# Fitting a minibinder to a patchwork of grease and charge

Burying a hydrophobic patch is usually favorable, but burying a charge costs energy unless it finds a partner. The DUF835 domain-containing protein from Halorientalis presents both together: helices and loops where nonpolar side chains lie among arginines, histidines and aspartates. A binder has to cover one kind of surface while satisfying the other.

The target sequence, which may be a single domain of the protein: MTSTSNATQGSDQGVVPGTQLLAALSSMESALSVPPTGAFENLLLISPNSPQQVEAELRDREIDVSNVGLIPISGSTHTYEGPLWTTDAISPNDLTGLSMAFTRSLQHLTRGHGWVLFENLNVLLMYADEQQVYRLVDHLIEKTREREVNGAYTVVEGAIGEQTFAKLQNRFDTVRGV

The starting design, a 69-residue minibinder with three helices: DDDFDDEEEFLLALRLFDDDEEYDEEDFEEFLERYYESAEAMAENNPWARRALEDEERLEREREERRRR

Computed backbone of the complex, before any changes:
């Protein structure tokens, strides 16, 4: 019986806090399929979808919306008045605003139990400077680890080049291939 | 949360992502209003926003009960 194999395998339920995962998804896969089921008890979601769309998808999956906070990435303001906790929308090229919203919102997650789900890094790379996106990723990972929170950050396969993916994966603790 | 400083994080983010911008307190306040108006209105009563505080309070009560035996 070796403890080494347990250390590399046991993060499915958030047992190893502070683990930062890069997940490469096909266009047919939902980012919501990436975290383990327990993550949806205490989640910060960053998403290009509107608060209304996010609420609808959470309810379709029978996820309690009171367990999820949202940072919408959009160039337009929203007028959402539902029960999902949400910031105002943050433009995908406003990395200062995204960093502030993320690090402030992270304080609402419980140390050792919370999860971040970032959908998706492709959107940032479309609208912001690549080197600045790498700096943002490094900063978000550092803050999430400091909070002892697990994180999943998605990219859509085919939407970024092989060299960019390699640079991204070097920053994460684990990488989930498809 | 009592360790988190909004202004310090704003200054850090400016340095990382907008390093040619000078700090302006009015810009900082406008930035917060732009990104948090709906969240601010919800914060005191929203279950997600309160979860970390409630969990920390529960864990403290459990530690107190173990100490009392």
């Amino acid at each position: 019986m070796t403890s080494t194999s347990n250390a590399t395998q046991g993060s499915d339920q958030g047992v190893v806090p502070g683990t930062q995962l890069l997940a490469a998804l096909s266009s047919m896969e939902s980012a919501l399929s990436v975290p383990p089921t327990g993550a949806f008890e205490n989640l910060l979601l960053i998403s290009p979808n509107s608060p209304q769309q996010v609420e609808a998808e959470l309810r379709d999956r029978e996820i309690d919306v009171s367990n999820v906070g949202l940072i919408p990435i959009s160039g337009s303001t929203h007028t959402y008045e539902g029960p999902l906790w949400t910031t105002d929308a943050i433009s995908p090229n406003d990395l200062t605003g995204l960093s502030m919203a993320f690090t402030r919102s992270l304080q609402h997650l419980t140390r050792g139990h919370g999860w971040v789900l970032f959908e998706n890094l492709n959107v940032l790379l479309m609208y912001a400077d690549e080197q600045q996106v790498y700096r943002l990723v490094d900063h978000l990972i550092e803050k999430t680890r400091e909070r002892e929170v697990n994180g999943a950050y998605t990219v859509v396969e085919g939407a970024i080049g092989e060299q960019t993916f390699a640079k991204l994966q070097n920053r994460f603790d684990t990488v989930r291939g498809v | 949360d009592d360790d988190f400083d909004d202004e310090e994080e704003f200054l850090l983010a400016l340095r990382l992502f907008d390093d040619d911008e000078e700090y302006d307190e009015e810009d900082f306040e406008e930035f917060l209003e732009r990104y948090y108006e709906s969240a601010e209105a919800m914060a005191e009563n929203n279950p997600w926003a309160r979860r970390a505080l409630e969990d920390e309070e529960r864990l403290e009560r459990e530690r107190e009960e173990r100490r009392r035996r």

All structures and binding effects described here are computed, and none is measured. Each mutant is made from the best design so far and compared with it.

## Around the target's central helix

What does Phe4Tyr do in the binder's opening loop?

Prediction: The modelled interaction gets weaker. Either ring lies against the target's Thr103, Arg104 and Gln107, so the contacts don't explain the loss. The added hydroxyl may shed water without gaining a partner.

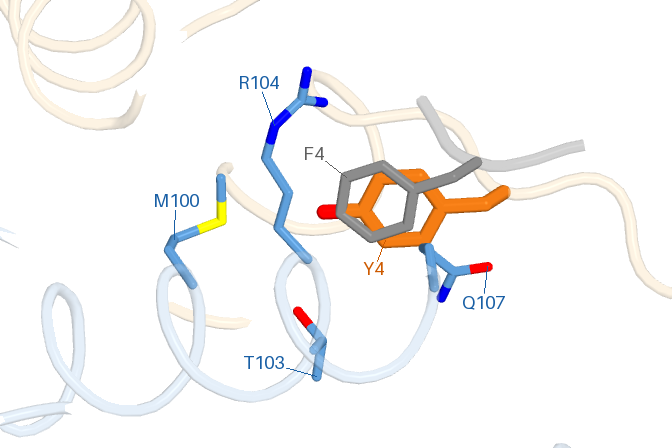
Phe4Tyr, with the old side chain gray, the new one orange, and target residues Met100, Thr103, Arg104 and Gln107 blue. Each close-up shows one of several predicted models, with close polar atoms joined by dashes; the text counts only contacts that most of the models share.

How does Ala49Asn fare in the binder's third helix?

Prediction: This mutant is predicted to bind far more weakly. The alanine's backbone hydrogen-bonds to target His108, while the mutant has no reliable bound structure. A larger, polar side chain may not fit here.

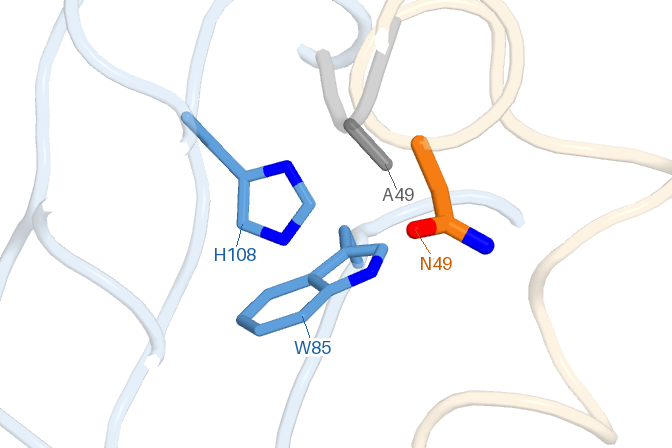
Ala49Asn beside target Trp85 and His108.

What about Tyr36Glu, in the binder's second helix?

Prediction: The predicted effect is strongly negative. Tyrosine rests against target Arg104. Glutamate could in principle pair with that arginine, but the mutant cannot be placed with confidence, so an opposite charge nearby seems insufficient.

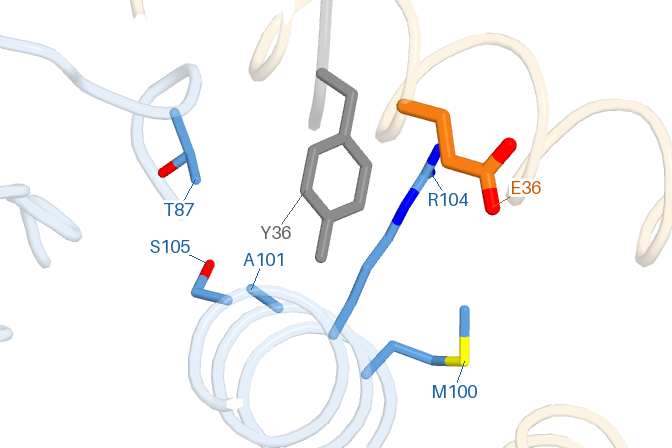
Tyr36Glu, overlaid on the earlier pose, near target Met100, Ala101 and Arg104.

## The hydrophobic patches and their edges

What follows from Trp48Leu in the binder's third helix?

Prediction: The modelled interaction gets much weaker. Tryptophan nestles among target Leu43, Leu44, Val68, Gly69, Trp85, His108 and Leu109, and hydrogen-bonds to the backbone of Leu43. With leucine the pose is uncertain, probably because a branched side chain cannot cover this patch as a broad, flat ring does.

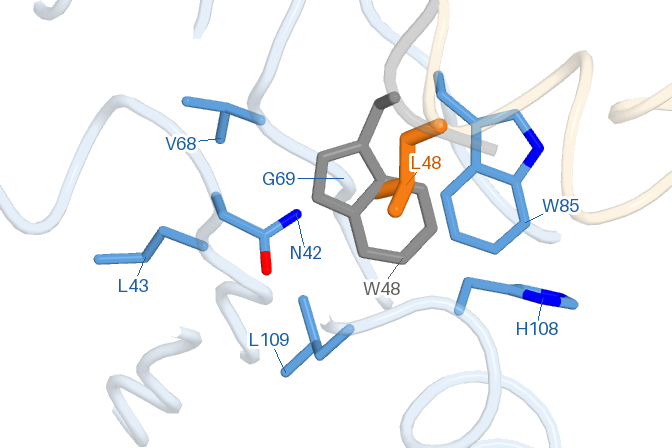
Trp48Leu among target Leu43, Val68, Trp85, His108 and Leu109.

How does Phe17Ala/Glu37Tyr/Glu56His, one mutation per binder helix, compare?

Prediction: Much weaker binding is expected, and no dependable pose emerges. Binder Phe17 covers target Leu95, Thr96, Ser99, Arg135 and Leu136. Binder Glu37 sits near the like charge of target Asp88, and binder Glu56 only grazes target Arg147. Losing the phenyl ring is a plausible cause, though it isn't tested alone.

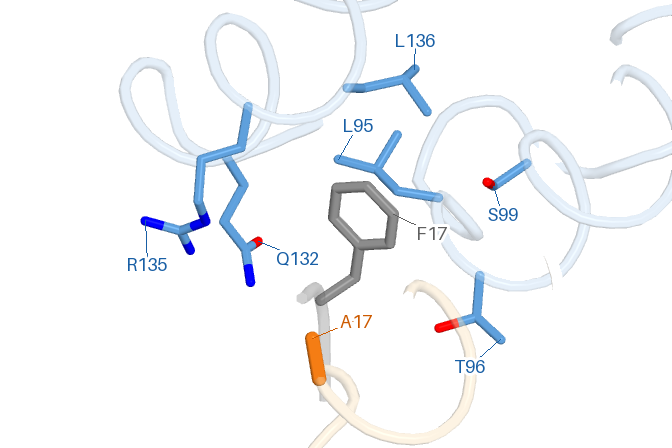
Phe17Ala, overlaid on the earlier pose, facing target Leu95, Thr96, Arg135 and Leu136.

What does Tyr35His do in the binder's second helix?

Prediction: The predicted effect is negative. The tyrosine merely brushes target Thr87 and Asp88, yet with histidine the binder's placement becomes uncertain. Such light contacts don't account for the result.

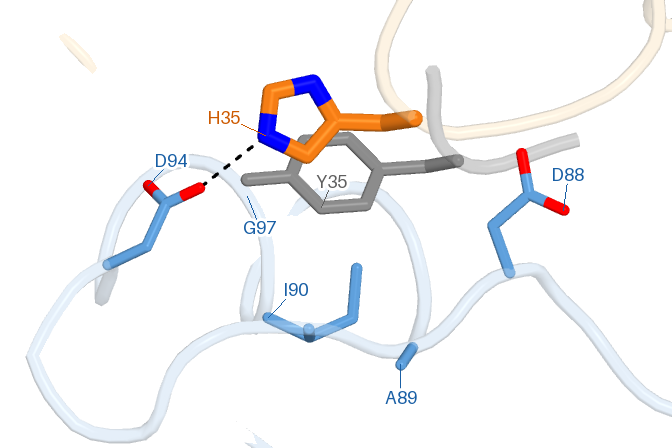
Tyr35His with target Asp88, Ile90, Asp94 and Gly97.

And Phe31His/Tyr36Leu/Trp48Gln, across the binder's second and third helices?

Prediction: The mutant is predicted to bind far more weakly, with no trustworthy pose. Binder Phe31 lies on target Gly97 and Met100, Tyr36 on target Arg104, and Trp48 in the patch beside target Trp85. Replacing all three probably removes too much nonpolar surface.

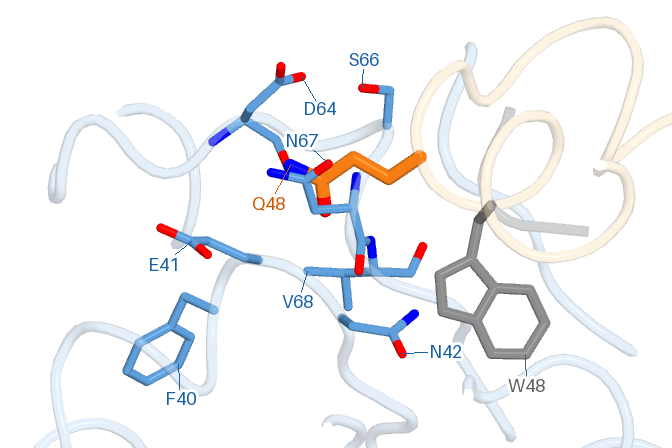
Trp48Gln, overlaid on the earlier pose, near target Asn42, Ser66, Asn67 and Val68.

## The target loop around Asp88

What comes of Ser38Arg in the binder's second helix?

Prediction: The modelled interaction gets much stronger. Serine hydrogen-bonds to target Asp88 and the backbone of Thr86. Arginine lies along Thr86 and forms a salt bridge with Asp88, so its reach and positive charge probably suit this loop.

The surrounding interface shifts too. Binder Tyr23 meets target Thr96, and binder Phe31 trades target Met100 for Thr87 and Asp88. Binder Tyr36 and Ala39 leave target Arg104 and Trp85, respectively. Ser38Arg is carried forward in the best design so far.

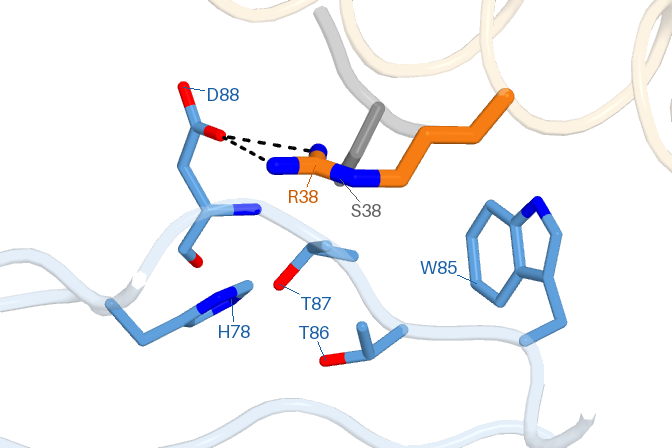
Ser38Arg alongside target Trp85, Thr86, Thr87 and Asp88.

## The binder's first helix and flanking loops

What is the effect of Phe4Gln/Leu12Phe/Arg34Gln?

Prediction: It is predicted to be strongly negative. Binder Gln4 leaves target Thr103, Arg104 and Gln107, and Gln34, in the binder's second helix, gives up a salt bridge to target Asp88. Binder Phe12 touches target His139 as leucine does. Either loss could matter, as could binder Asp19 moving near the like charge of target Asp94.

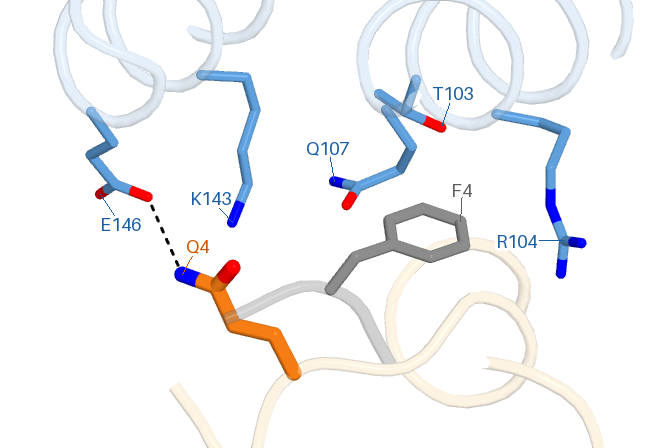
Phe4Gln with target Thr103, Arg104, Gln107, Lys143 and Glu146.

How does the design respond to Leu14Ile/Asp18Ala/Asp19Phe?

Prediction: The modelled interaction becomes far weaker. Binder Ile14 settles against target Thr96, Ala18 stays peripheral, and Phe19 covers target Leu95, Thr96 and Leu136. Meanwhile, binder Phe4 loses its hold on target Thr103, Arg104 and Gln107. The new hydrophobic contacts may come at the expense of better ones.

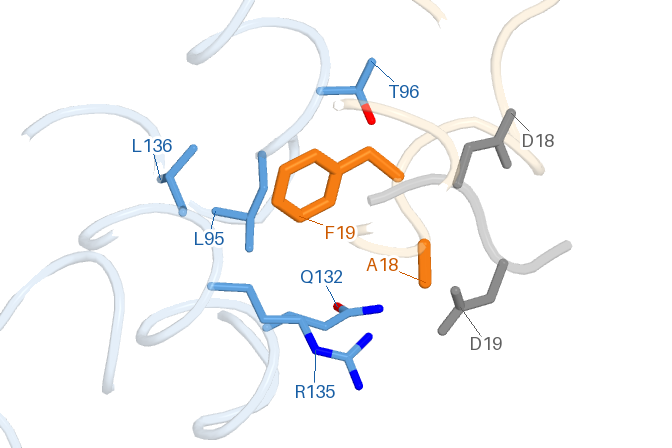
Asp19Phe and Asp18Ala near target Leu95, Thr96, Gln132, Arg135 and Leu136, with the old binder overlaid on the new pose.

## Around target Trp85 and His108

What happens with Tyr35His/Arg38Asn/Trp48Phe?

Prediction: This mutant is predicted to bind more weakly. In the best design so far, binder Tyr35 touches target Trp85, Thr87 and Arg104 and hydrogen-bonds to Ser105 and His108. Histidine contacts only target Thr87 and Ala101. Binder Asn38 loses the salt bridge to target Asp88, while Phe48 stays in its patch but no longer reaches target Leu43 or Leu44. Any of these could contribute.

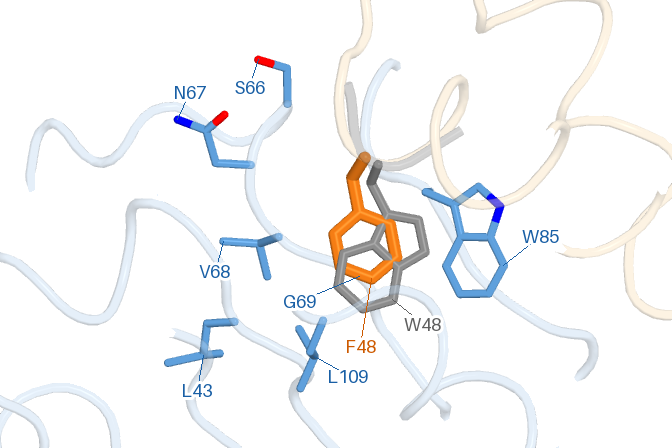
Trp48Phe among target Leu43, Val68, Trp85 and Leu109.

What happens with Tyr35His/Trp48Phe/Leu59Phe?

Prediction: This one is predicted to bind more tightly. Binder His35 keeps contact with target Trp85 and Arg104 and a hydrogen bond to His108, and Phe48 again occupies the patch. In the binder's third helix, Phe59 lies against target Arg104 and Gln107, whereas leucine hardly reaches Arg104.

The previous mutant shares two of these mutations, so the gap between them points to keeping Arg38, adding Phe59, or both. All three mutations join the best design so far.

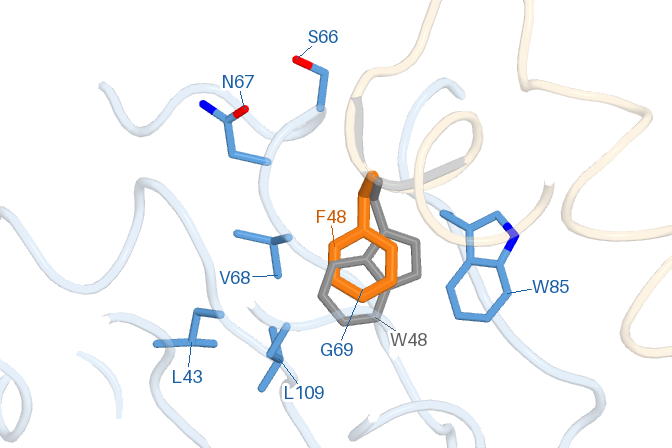
Trp48Phe beside target Ser66, Asn67, Val68, Gly69 and Trp85.

## Along the rim of the interface

Where does Phe4Tyr/Leu12Glu/Phe28Asn lead?

Prediction: The modelled interaction gets weaker. The mutated positions keep their target neighbors: Thr103, Arg104 and Gln107 for binder Tyr4, His139 for Glu12, and faintly Met100 for Asn28. Among other shifts, binder Tyr23 loses a hydrogen bond to target Asp94. Phe4Tyr is a suspect, since it is also unfavorable alone in the starting design.

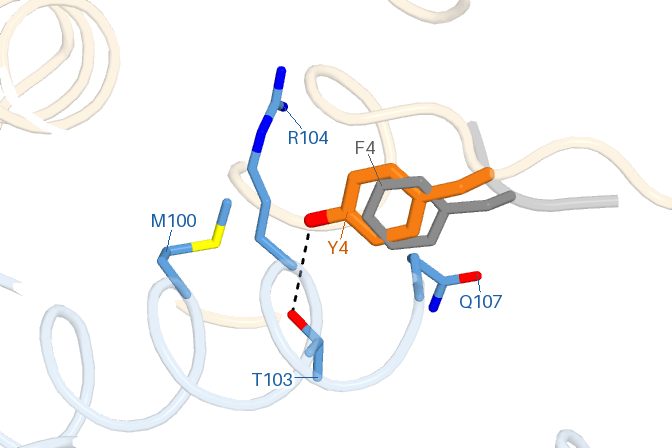
Phe4Tyr next to target Met100, Thr103, Arg104 and Gln107.

What does Met42Leu change in the binder's second helix?

Prediction: Its predicted effect is negative. Methionine stretches across target Pro83, Leu84 and Trp85, but leucine misses Leu84. Binder Arg38 also loses hydrogen bonds to target Trp85 and Thr86. The longer, flexible methionine may follow this loop better.

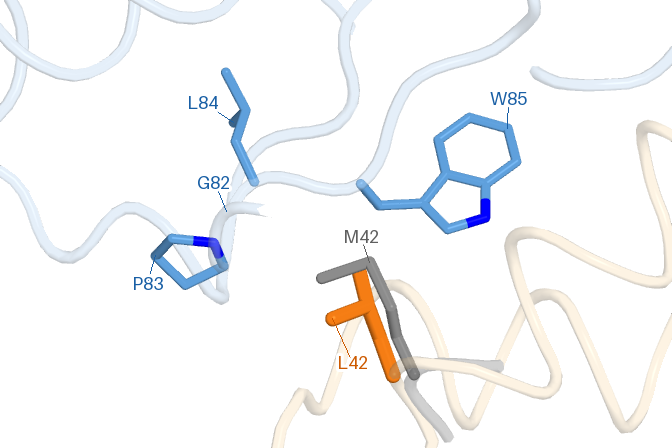
Met42Leu against target Gly82, Pro83, Leu84 and Trp85.

How does Leu12Glu fare alone, in the binder's first helix?

Prediction: Modelled binding is essentially unchanged, and leucine stays. Glutamate keeps the contact with target His139 and adds a salt bridge to Lys143, whose benefit may be offset by the cost of shedding water. This suggests that Leu12Glu is not, by itself, what weakens Phe4Tyr/Leu12Glu/Phe28Asn.

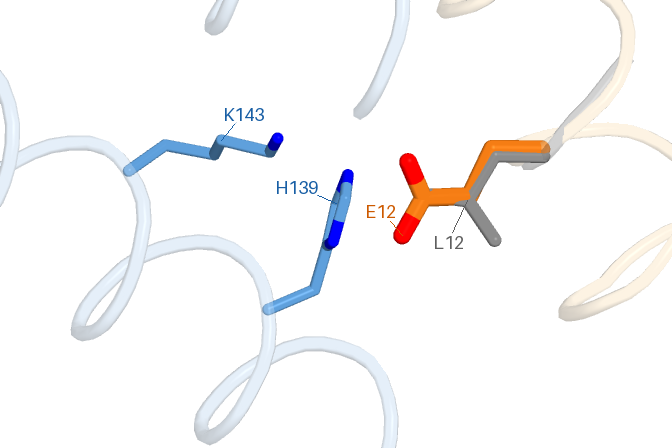
Leu12Glu beside target His139 and Lys143.

What about Asp19Leu/Asn46Asp/Glu56Asn?

Prediction: The mutant is expected to bind much more weakly. Binder position 19 has no consistent partner either way. Asp46, in a binder loop, still touches target Ser66 but lacks the amide that donates a hydrogen bond to the backbone of target Pro83. Binder Asn56 loses glutamate's salt bridge to target Arg104 and its contact with His108. Binder Arg38 and Arg51 also lose hydrogen bonds, so several polar losses probably add up.

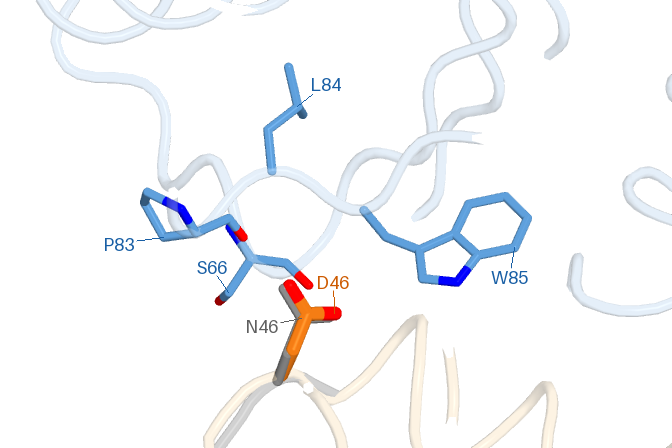
Asn46Asp near target Ser66, Pro83, Leu84 and Trp85.

## What this target wants from a binder

The best design overall carries Tyr35His/Ser38Arg/Trp48Phe/Leu59Phe. Its interface is modelled with confidence, and it is predicted to bind far more tightly than the starting design.

Its sequence: DDDFDDEEEFLLALRLFDDDEEYDEEDFEEFLERHYERAEAMAENNPFARRALEDEERFEREREERRRR

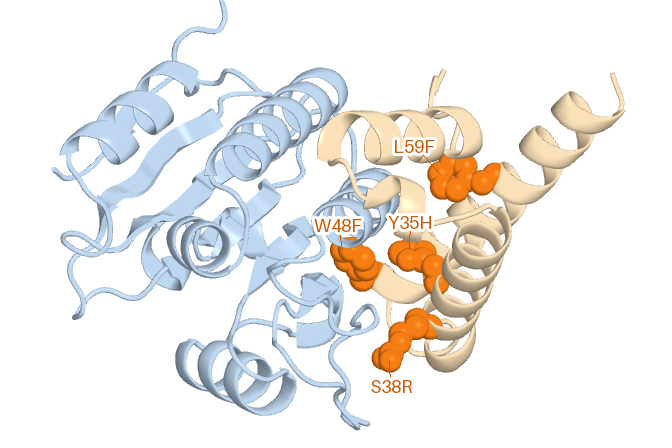
The final complex, with the target pale blue, the binder pale orange, and side chains that differ from the start as orange spheres.

The predictions most clearly favor arginine at binder position 38, facing target Asp88. They also favor an aromatic ring, tryptophan or phenylalanine, at 48 beside target Val68, Trp85 and Leu109. Single mutations support phenylalanine at binder position 4, tyrosine at 36, methionine at 42 and a small alanine at 49.

Evidence from combined mutations is less direct. It points to phenylalanines at binder positions 17, 31 and 59, to Arg34 and Glu56 as partners for target Asp88 and Arg104, and to a hydrogen-bond donor at binder position 46. Position 12 tolerates leucine or glutamate, while histidine at 35 appears to depend on the mutations that accompany it.

The predictions argue against replacing the binder's interface rings with small or polar nonaromatic side chains, breaking its charge pairs, or adding hydrophobic contacts that displace existing ones.